The target is a bacterial HicA family toxin from a type II toxin-antitoxin system. The site, which spans helices, strands and loops and is rich in acidic residues, is addressed here by an antibody Fv.

Target sequence: MSHRHKNKIEKLFTHPISNNVDVKKLLSALEHYGFEVDITKKHKAKLFYNEKEFVLALPHGDHLSKDEVVRLKHFLEEVGITPDSVE

Starting design: VH: QVQLVQSGAEVKKPGASVKVSCKASGYSFPFSQMNWVRQAPGQGLEWMGWIDPKNGDTNYAQKVQGRVTMTADTSTSTAYMDLRSLRSDDTAVYYCARKGIYPYQPGLDVWGQGTTVTVSS VL: DIVMTQTPLSLSVTPGQPASISCKSSQSLQRSNGISLLYWYLQKPGQPPQLLIYKASNRASGVPDRFSGSGSGTDFTLKISRVEAEDVGIYYCMQDREQPFTFGQGTKVEIK

Co-folded model of the target and the binder:
Amino acid sequence: MSHRHKNKIEKLFTHPISNNVDVKKLLSALEHYGFEVDITKKHKAKLFYNEKEFVLALPHGDHLSKDEVVRLKHFLEEVGITPDSVE
Amino acid sequence: QVQLVQSGAEVKKPGASVKVSCKASGYSFPFSQMNWVRQAPGQGLEWMGWIDPKNGDTNYAQKVQGRVTMTADTSTSTAYMDLRSLRSDDTAVYYCARKGIYPYQPGLDVWGQGTTVTVSS
Amino acid sequence: DIVMTQTPLSLSVTPGQPASISCKSSQSLQRSNGISLLYWYLQKPGQPPQLLIYKASNRASGVPDRFSGSGSGTDFTLKISRVEAEDVGIYYCMQDREQPFTFGQGTKVEIK
Repeated sequence: MSHRHKNKIEKLFTHPISNNVDVKKLLSALEHYGFEVDITKKHKAKLFYNEKEFVLALPHGDHLSKDEVVRLKHFLEEVGITPDSVE
Repeated sequence: QVQLVQSGAEVKKPGASVKVSCKASGYSFPFSQMNWVRQAPGQGLEWMGWIDPKNGDTNYAQKVQGRVTMTADTSTSTAYMDLRSLRSDDTAVYYCARKGIYPYQPGLDVWGQGTTVTVSS
Repeated sequence: DIVMTQTPLSLSVTPGQPASISCKSSQSLQRSNGISLLYWYLQKPGQPPQLLIYKASNRASGVPDRFSGSGSGTDFTLKISRVEAEDVGIYYCMQDREQPFTFGQGTKVEIK
């Protein structure tokens, strides 16, 4: 259901920056929007989109740190996957 | 409807330059890379490079490095390929082709109609 | 540069019969997540190329289901289950795993 995936993208763009971004659900939403996701050993995910890649530091728990949310948000803006561009 | 419309055919002498335009419509132009691919008569397809219209980044095939400049004007949704110091072996049909991203399919999914460039003495 | 080698370079096919085209790359086209960055294009006479298959096995929108792609790593195949007159043209494989993006030499498909 695309609405659920869009909500995960929207959460990255909240004001103030969320500390409640669930990493597994976020990665699933990114795959829905055309990202390739590769979980490397040692708690990292490589994200590939449009000839660009981004390395996301995966948390021990379920939620991304605010620093990672900010970094990922900026990458999504660079590649055009934002609340305004997705359904 | 996504569409790429290229400028008309060109006849040039060796040593001259050519600038081919590719006007895009029907999609968000700045976010998709625009690729240029050429095809010499009776030959296969040869990738020349791409431009990222949003930030102006380019990547060129080594065979044309130093002779090619790719640019984009986001206000007119138009990409350009400028090839200098033309040689007879630059005679080809030149295509622009966008790289598909969400919500479109990956790969070079939409191509312009092609621009014939003939280089002869 | 990754070299893409197609076989055969030419096919003459009776209408309604299958066709098969091989594409081999000099290096793996597989990303670490297992996806192979291999594409198939058809260039019909007098037309620009059109995308048929992306990422080895996915049909592009509007492509008939008689076209199928398979393979991974370095060995890929395009199959046409029943060739029709409109399928005439030159088929190219392409990789975008690394730059420069490279094409196979092309396979010309003709109706016998």

Numbering is sequential along each chain, and binder residues are marked VH or VL. All structures and changes in binding are computed predictions, with no measurement to confirm them. Each step modifies the current lead, initially the starting design.

Problem: What does VL R31H do in CDR-L1?

Solution: The variant is predicted to bind more weakly. Arginine forms a salt bridge with target E36 and rests against target F48. The variant cannot be placed reliably, but a shorter, mostly neutral histidine probably cannot keep that bridge.

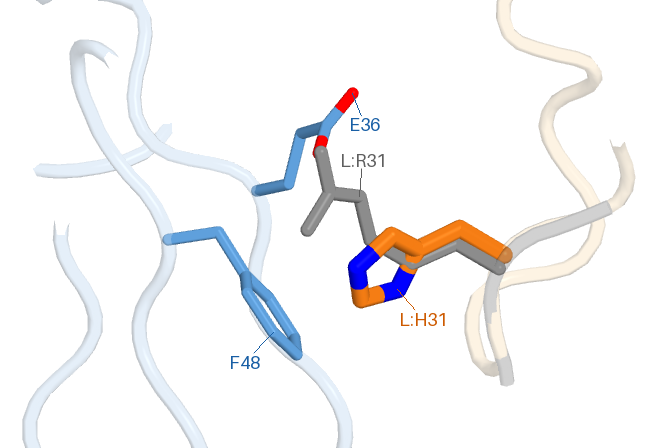
VL R31H near target E36 and F48, with the variant laid onto the earlier pose, the old side chain gray, the new one orange and target residues blue. Only one of the repeated predictions is pictured each time, with dashes for its possible hydrogen bonds; the description keeps to bonds found in a majority of the models.

Problem: How does VH K99P fare in CDR-H3?

Solution: It is inferior by the score. Lysine lies against target E51 and pairs with its charge. Proline has no charge and may distort the loop, though no dependable model of the complex shows this.

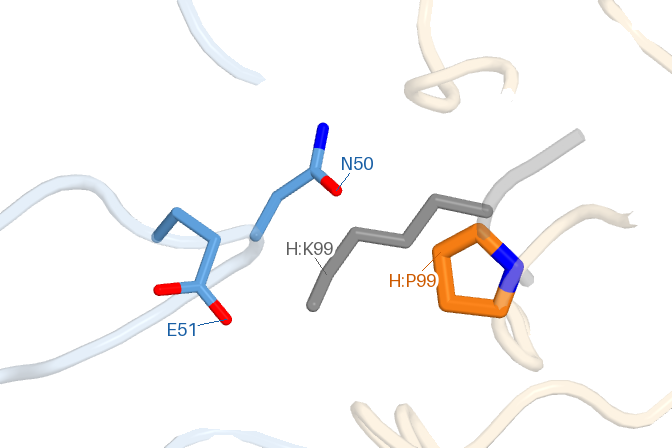
VH K99P beside target N50 and E51.

Problem: What follows from combining VL S32K and VL Q99R?

Solution: Predicted binding is about unchanged, and neither swap is kept. VL position 32 trades a hydrogen bond to target D38 for packing against it, while VL position 99 only grazes target E51 with either side chain.

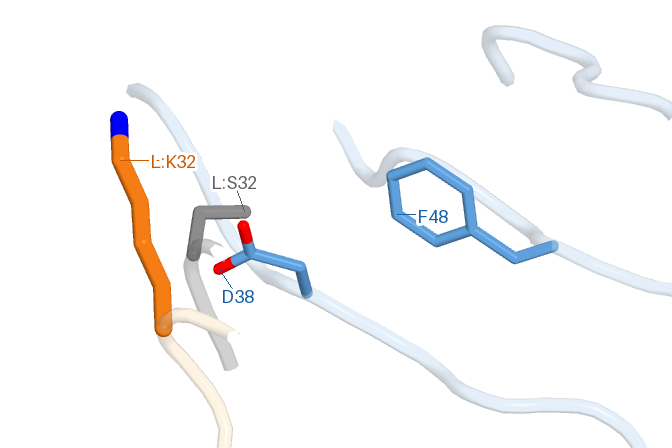
VL S32K with target D38 and F48.

Problem: What about VH D52Y in CDR-H2 with VL N33T in CDR-L1?

Solution: This variant is predicted to bind far more tightly and becomes the current lead. Tyrosine gives up aspartate's salt bridge to target K52, instead lying against that lysine and hydrogen bonding to the backbone of target E78. VH F31, K54 and N55 also gain contacts with E78. Where asparagine meets only target D38, threonine nestles among target E36, V37, D38 and F48 and hydrogen bonds to E36. These gains apparently outweigh some contacts lost by VH Q33 and Y102, but this step cannot divide the credit between the swaps.

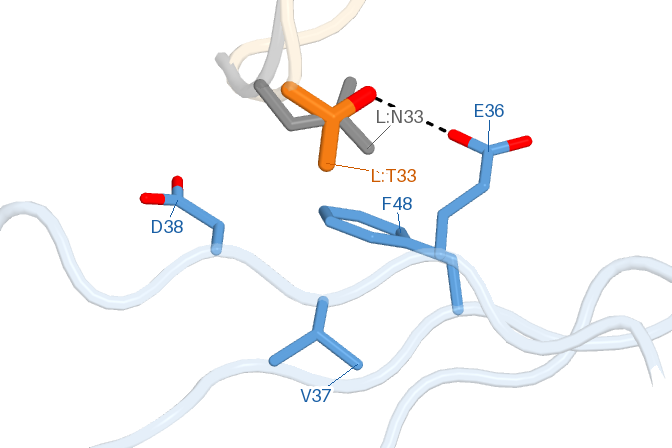
VL N33T among target E36, V37, D38 and F48.

Problem: What is the effect of VH Y102G in CDR-H3?

Solution: The result is far inferior by the score. Tyrosine sits against target Y33 and V86 and hydrogen bonds to the backbone of target E87. Glycine merely brushes target Y33 and G34, presumably leaving a hydrophobic patch uncovered. Contacts with target E78 and Y49 are lost too.

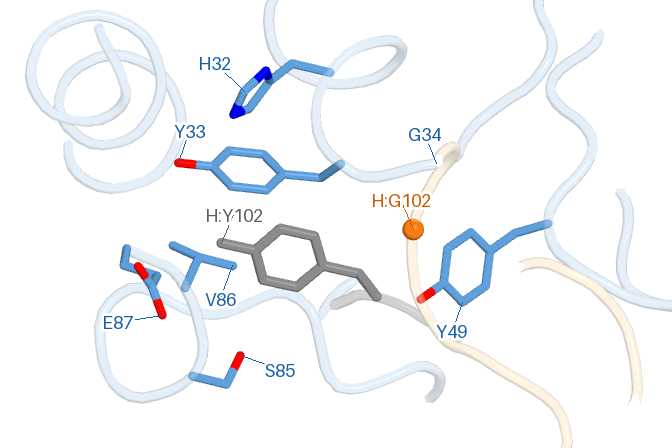
VH Y102G with target residues including Y33, V86 and E87.

Problem: How does VL S32M compare with the current lead?

Solution: It is expected to bind more weakly. Serine's hydrogen bond to target D38 disappears, and methionine hardly reaches target D38 or T40. The lysine tried earlier, in a pair, also loses this bond, but its positive charge may compensate.

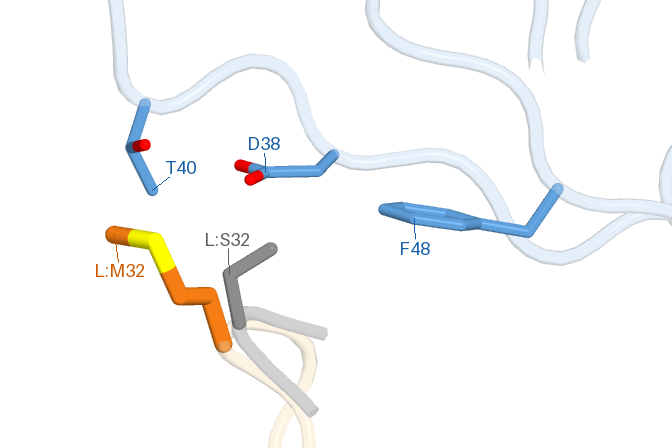
VL S32M near target D38, T40 and F48.

Problem: What happens with VH S28R in CDR-H1?

Solution: The swap is superior by the score and is carried forward. Serine makes no lasting contact, whereas arginine hydrogen bonds to the backbone of target G80 and leans on target S85. Its length seems to extend the interface.

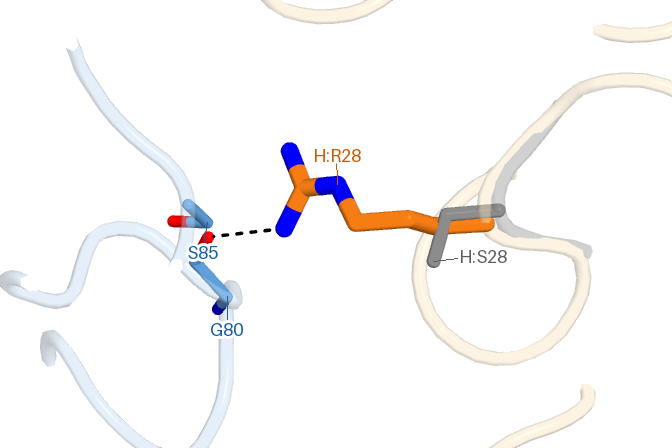
VH S28R beside target G80 and S85.

Problem: Where does VL F101R, in CDR-L3, rank?

Solution: By the score, it is inferior. Phenylalanine's packing against target E51 gives way to a salt bridge, but VH K99 loses its packing with target N50 and E51. A second positive charge may simply compete with the lysine already serving that glutamate.

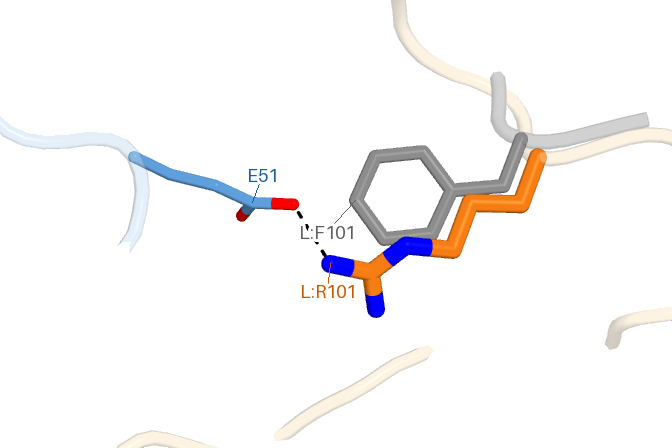
VL F101R next to target E51.

Problem: What do VH Y52N and VL D96Y do together?

Solution: The variant is predicted to bind far more weakly. It removes an acid near target E51, but also the tyrosine that engages target K52 and E78. Losing that ring is a plausible cause, though the swaps are not separated and the variant's placement is uncertain.

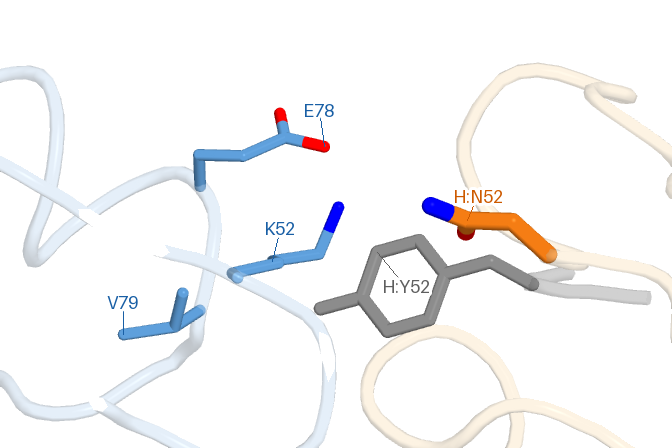
VH Y52N, laid onto the earlier pose, with target K52, E78 and V79.

Problem: How do VH R28T and VL L37N perform as a pair?

Solution: They are inferior by the score. Threonine loses arginine's hold on target G80 and S85. Asparagine hydrogen bonds to target E36, which leucine only skims, but VL S32 and T33 lose their bonds to target D38 and E36. Gains elsewhere, including a salt bridge from VH D57 to target K52, apparently fall short of compensating.

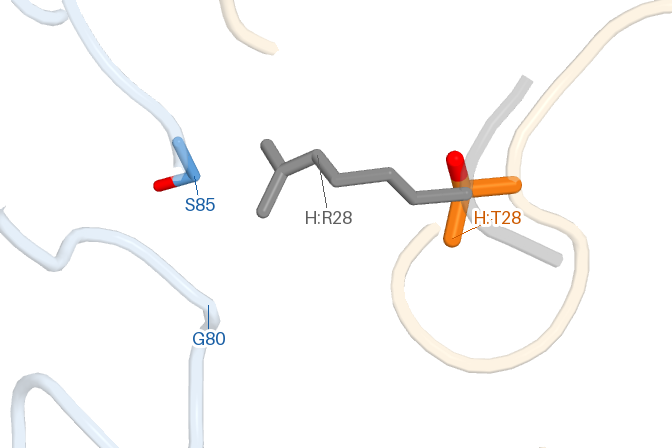
VH R28T with target G80 and S85.

Problem: What does VH Y52K bring?

Solution: This design is modelled as binding far more weakly. Lysine finds a hydrogen bond to the backbone of target N50, but gives up tyrosine's contacts and puts a positive charge beside target K52. Lost packing and repulsion probably both contribute.

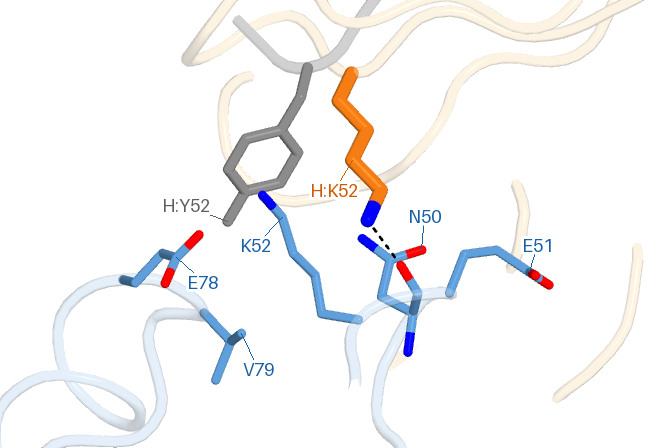
VH Y52K among target N50, E51, K52, E78 and V79.

Problem: How does the current lead respond to VH Y102E?

Solution: The variant is far inferior by the score. Glutamate touches target G34 in place of tyrosine's partners, target Y33, V86 and E87. Together with the glycine result, this suggests a need for a large aromatic side chain.

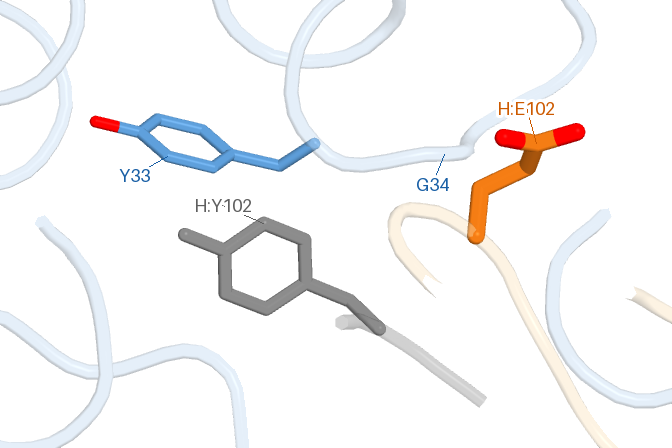
VH Y102E near target Y33 and G34, with the old binder laid onto the new pose.

Problem: What comes of VH R28P with VL L37V?

Solution: The pair is expected to bind far more weakly. Proline loses arginine's contacts with target G80 and S85 and may strain CDR-H1. Valine, like leucine, scarcely meets target E36. The contacts alone do not explain the size of the drop.

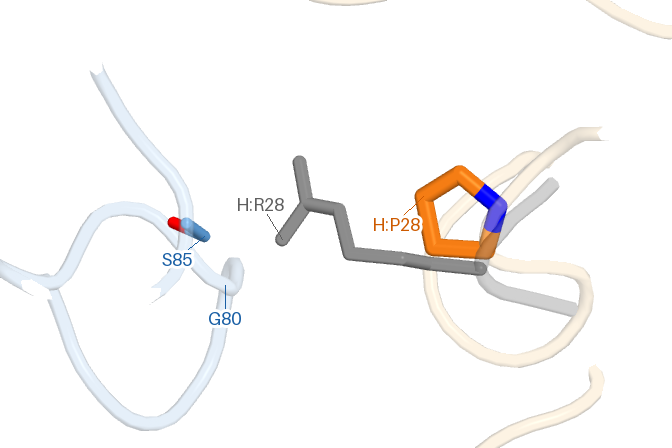
VH R28P near target G80 and S85.

Problem: What does VH Q33S change in CDR-H1?

Solution: It is predicted to bind more tightly and becomes the current lead. Glutamine's hydrogen bond to target E51 dwindles to a glancing contact, and VH K99 loses packing there, but VH G100 gains a backbone hydrogen bond to target N50. The smaller serine may let CDR-H3 settle against this target loop.

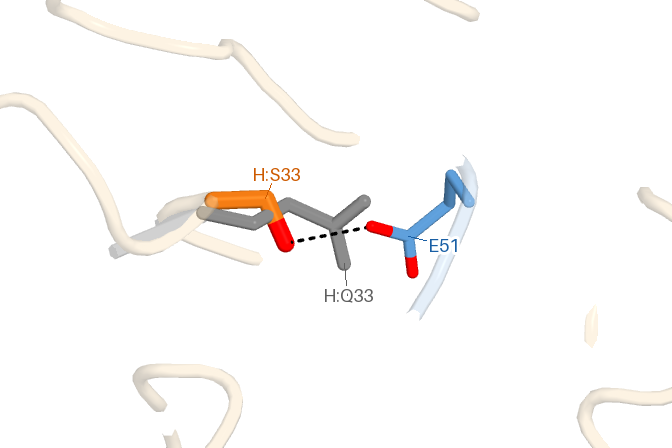
VH Q33S beside target E51.

Problem: What if VH Y102G is paired with VL T33S?

Solution: The combination is inferior by the score. Glycine keeps a backbone hydrogen bond to target Y49 but loses target Y33, V86 and E87. Serine keeps threonine's hydrogen bond to target E36 without its packing, and VL K55 loses its salt bridge there. Either swap may contribute.

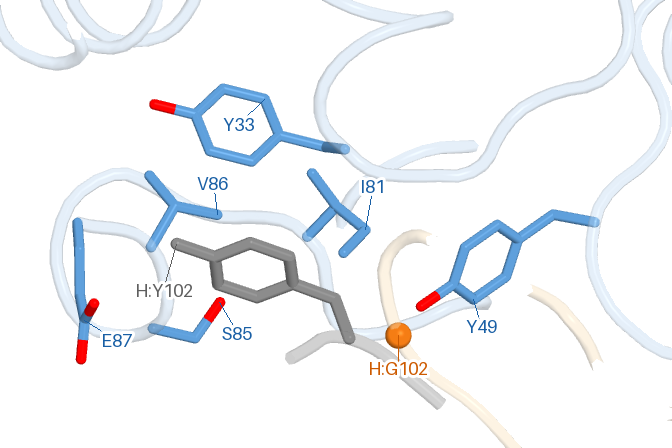
VH Y102G with target residues including Y33, Y49, V86 and E87.

The best design overall carries VH S28R, VH Q33S, VH D52Y and VL N33T. It is predicted to bind far more tightly than the start, with a confidently modelled interface.

Final design: VH: QVQLVQSGAEVKKPGASVKVSCKASGYRFPFSSMNWVRQAPGQGLEWMGWIYPKNGDTNYAQKVQGRVTMTADTSTSTAYMDLRSLRSDDTAVYYCARKGIYPYQPGLDVWGQGTTVTVSS VL: DIVMTQTPLSLSVTPGQPASISCKSSQSLQRSTGISLLYWYLQKPGQPPQLLIYKASNRASGVPDRFSGSGSGTDFTLKISRVEAEDVGIYYCMQDREQPFTFGQGTKVEIK

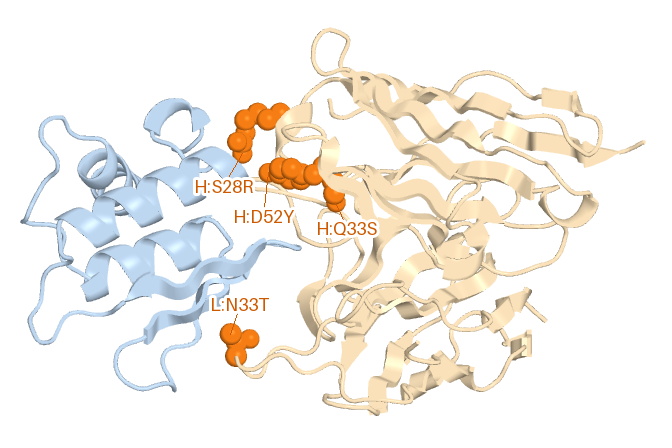
The whole final complex, with the target pale blue, the binder pale orange and side chains that differ from the start as orange spheres.

For this target, the predictions favor two tyrosines that combine packing with hydrogen bonds to the target backbone: VH Y52 at target K52 and E78, and VH Y102 at target Y33, V86 and E87. They also favor positive partners for the acids, with VH K99 at target E51, VH K54 at target E78, and VL R31 and K55 at target E36. Around these, the preferred design has a long arginine at VH 28, small serines at VH 33 and VL 32, threonine at VL 33 and phenylalanine at VL 101.

The predictions disfavor replacing either tyrosine with a small or charged residue, putting proline in place of a contacting loop residue, or adding a positive charge at VL 101. Even on this acidic surface, a new salt bridge may not repay the packing it displaces.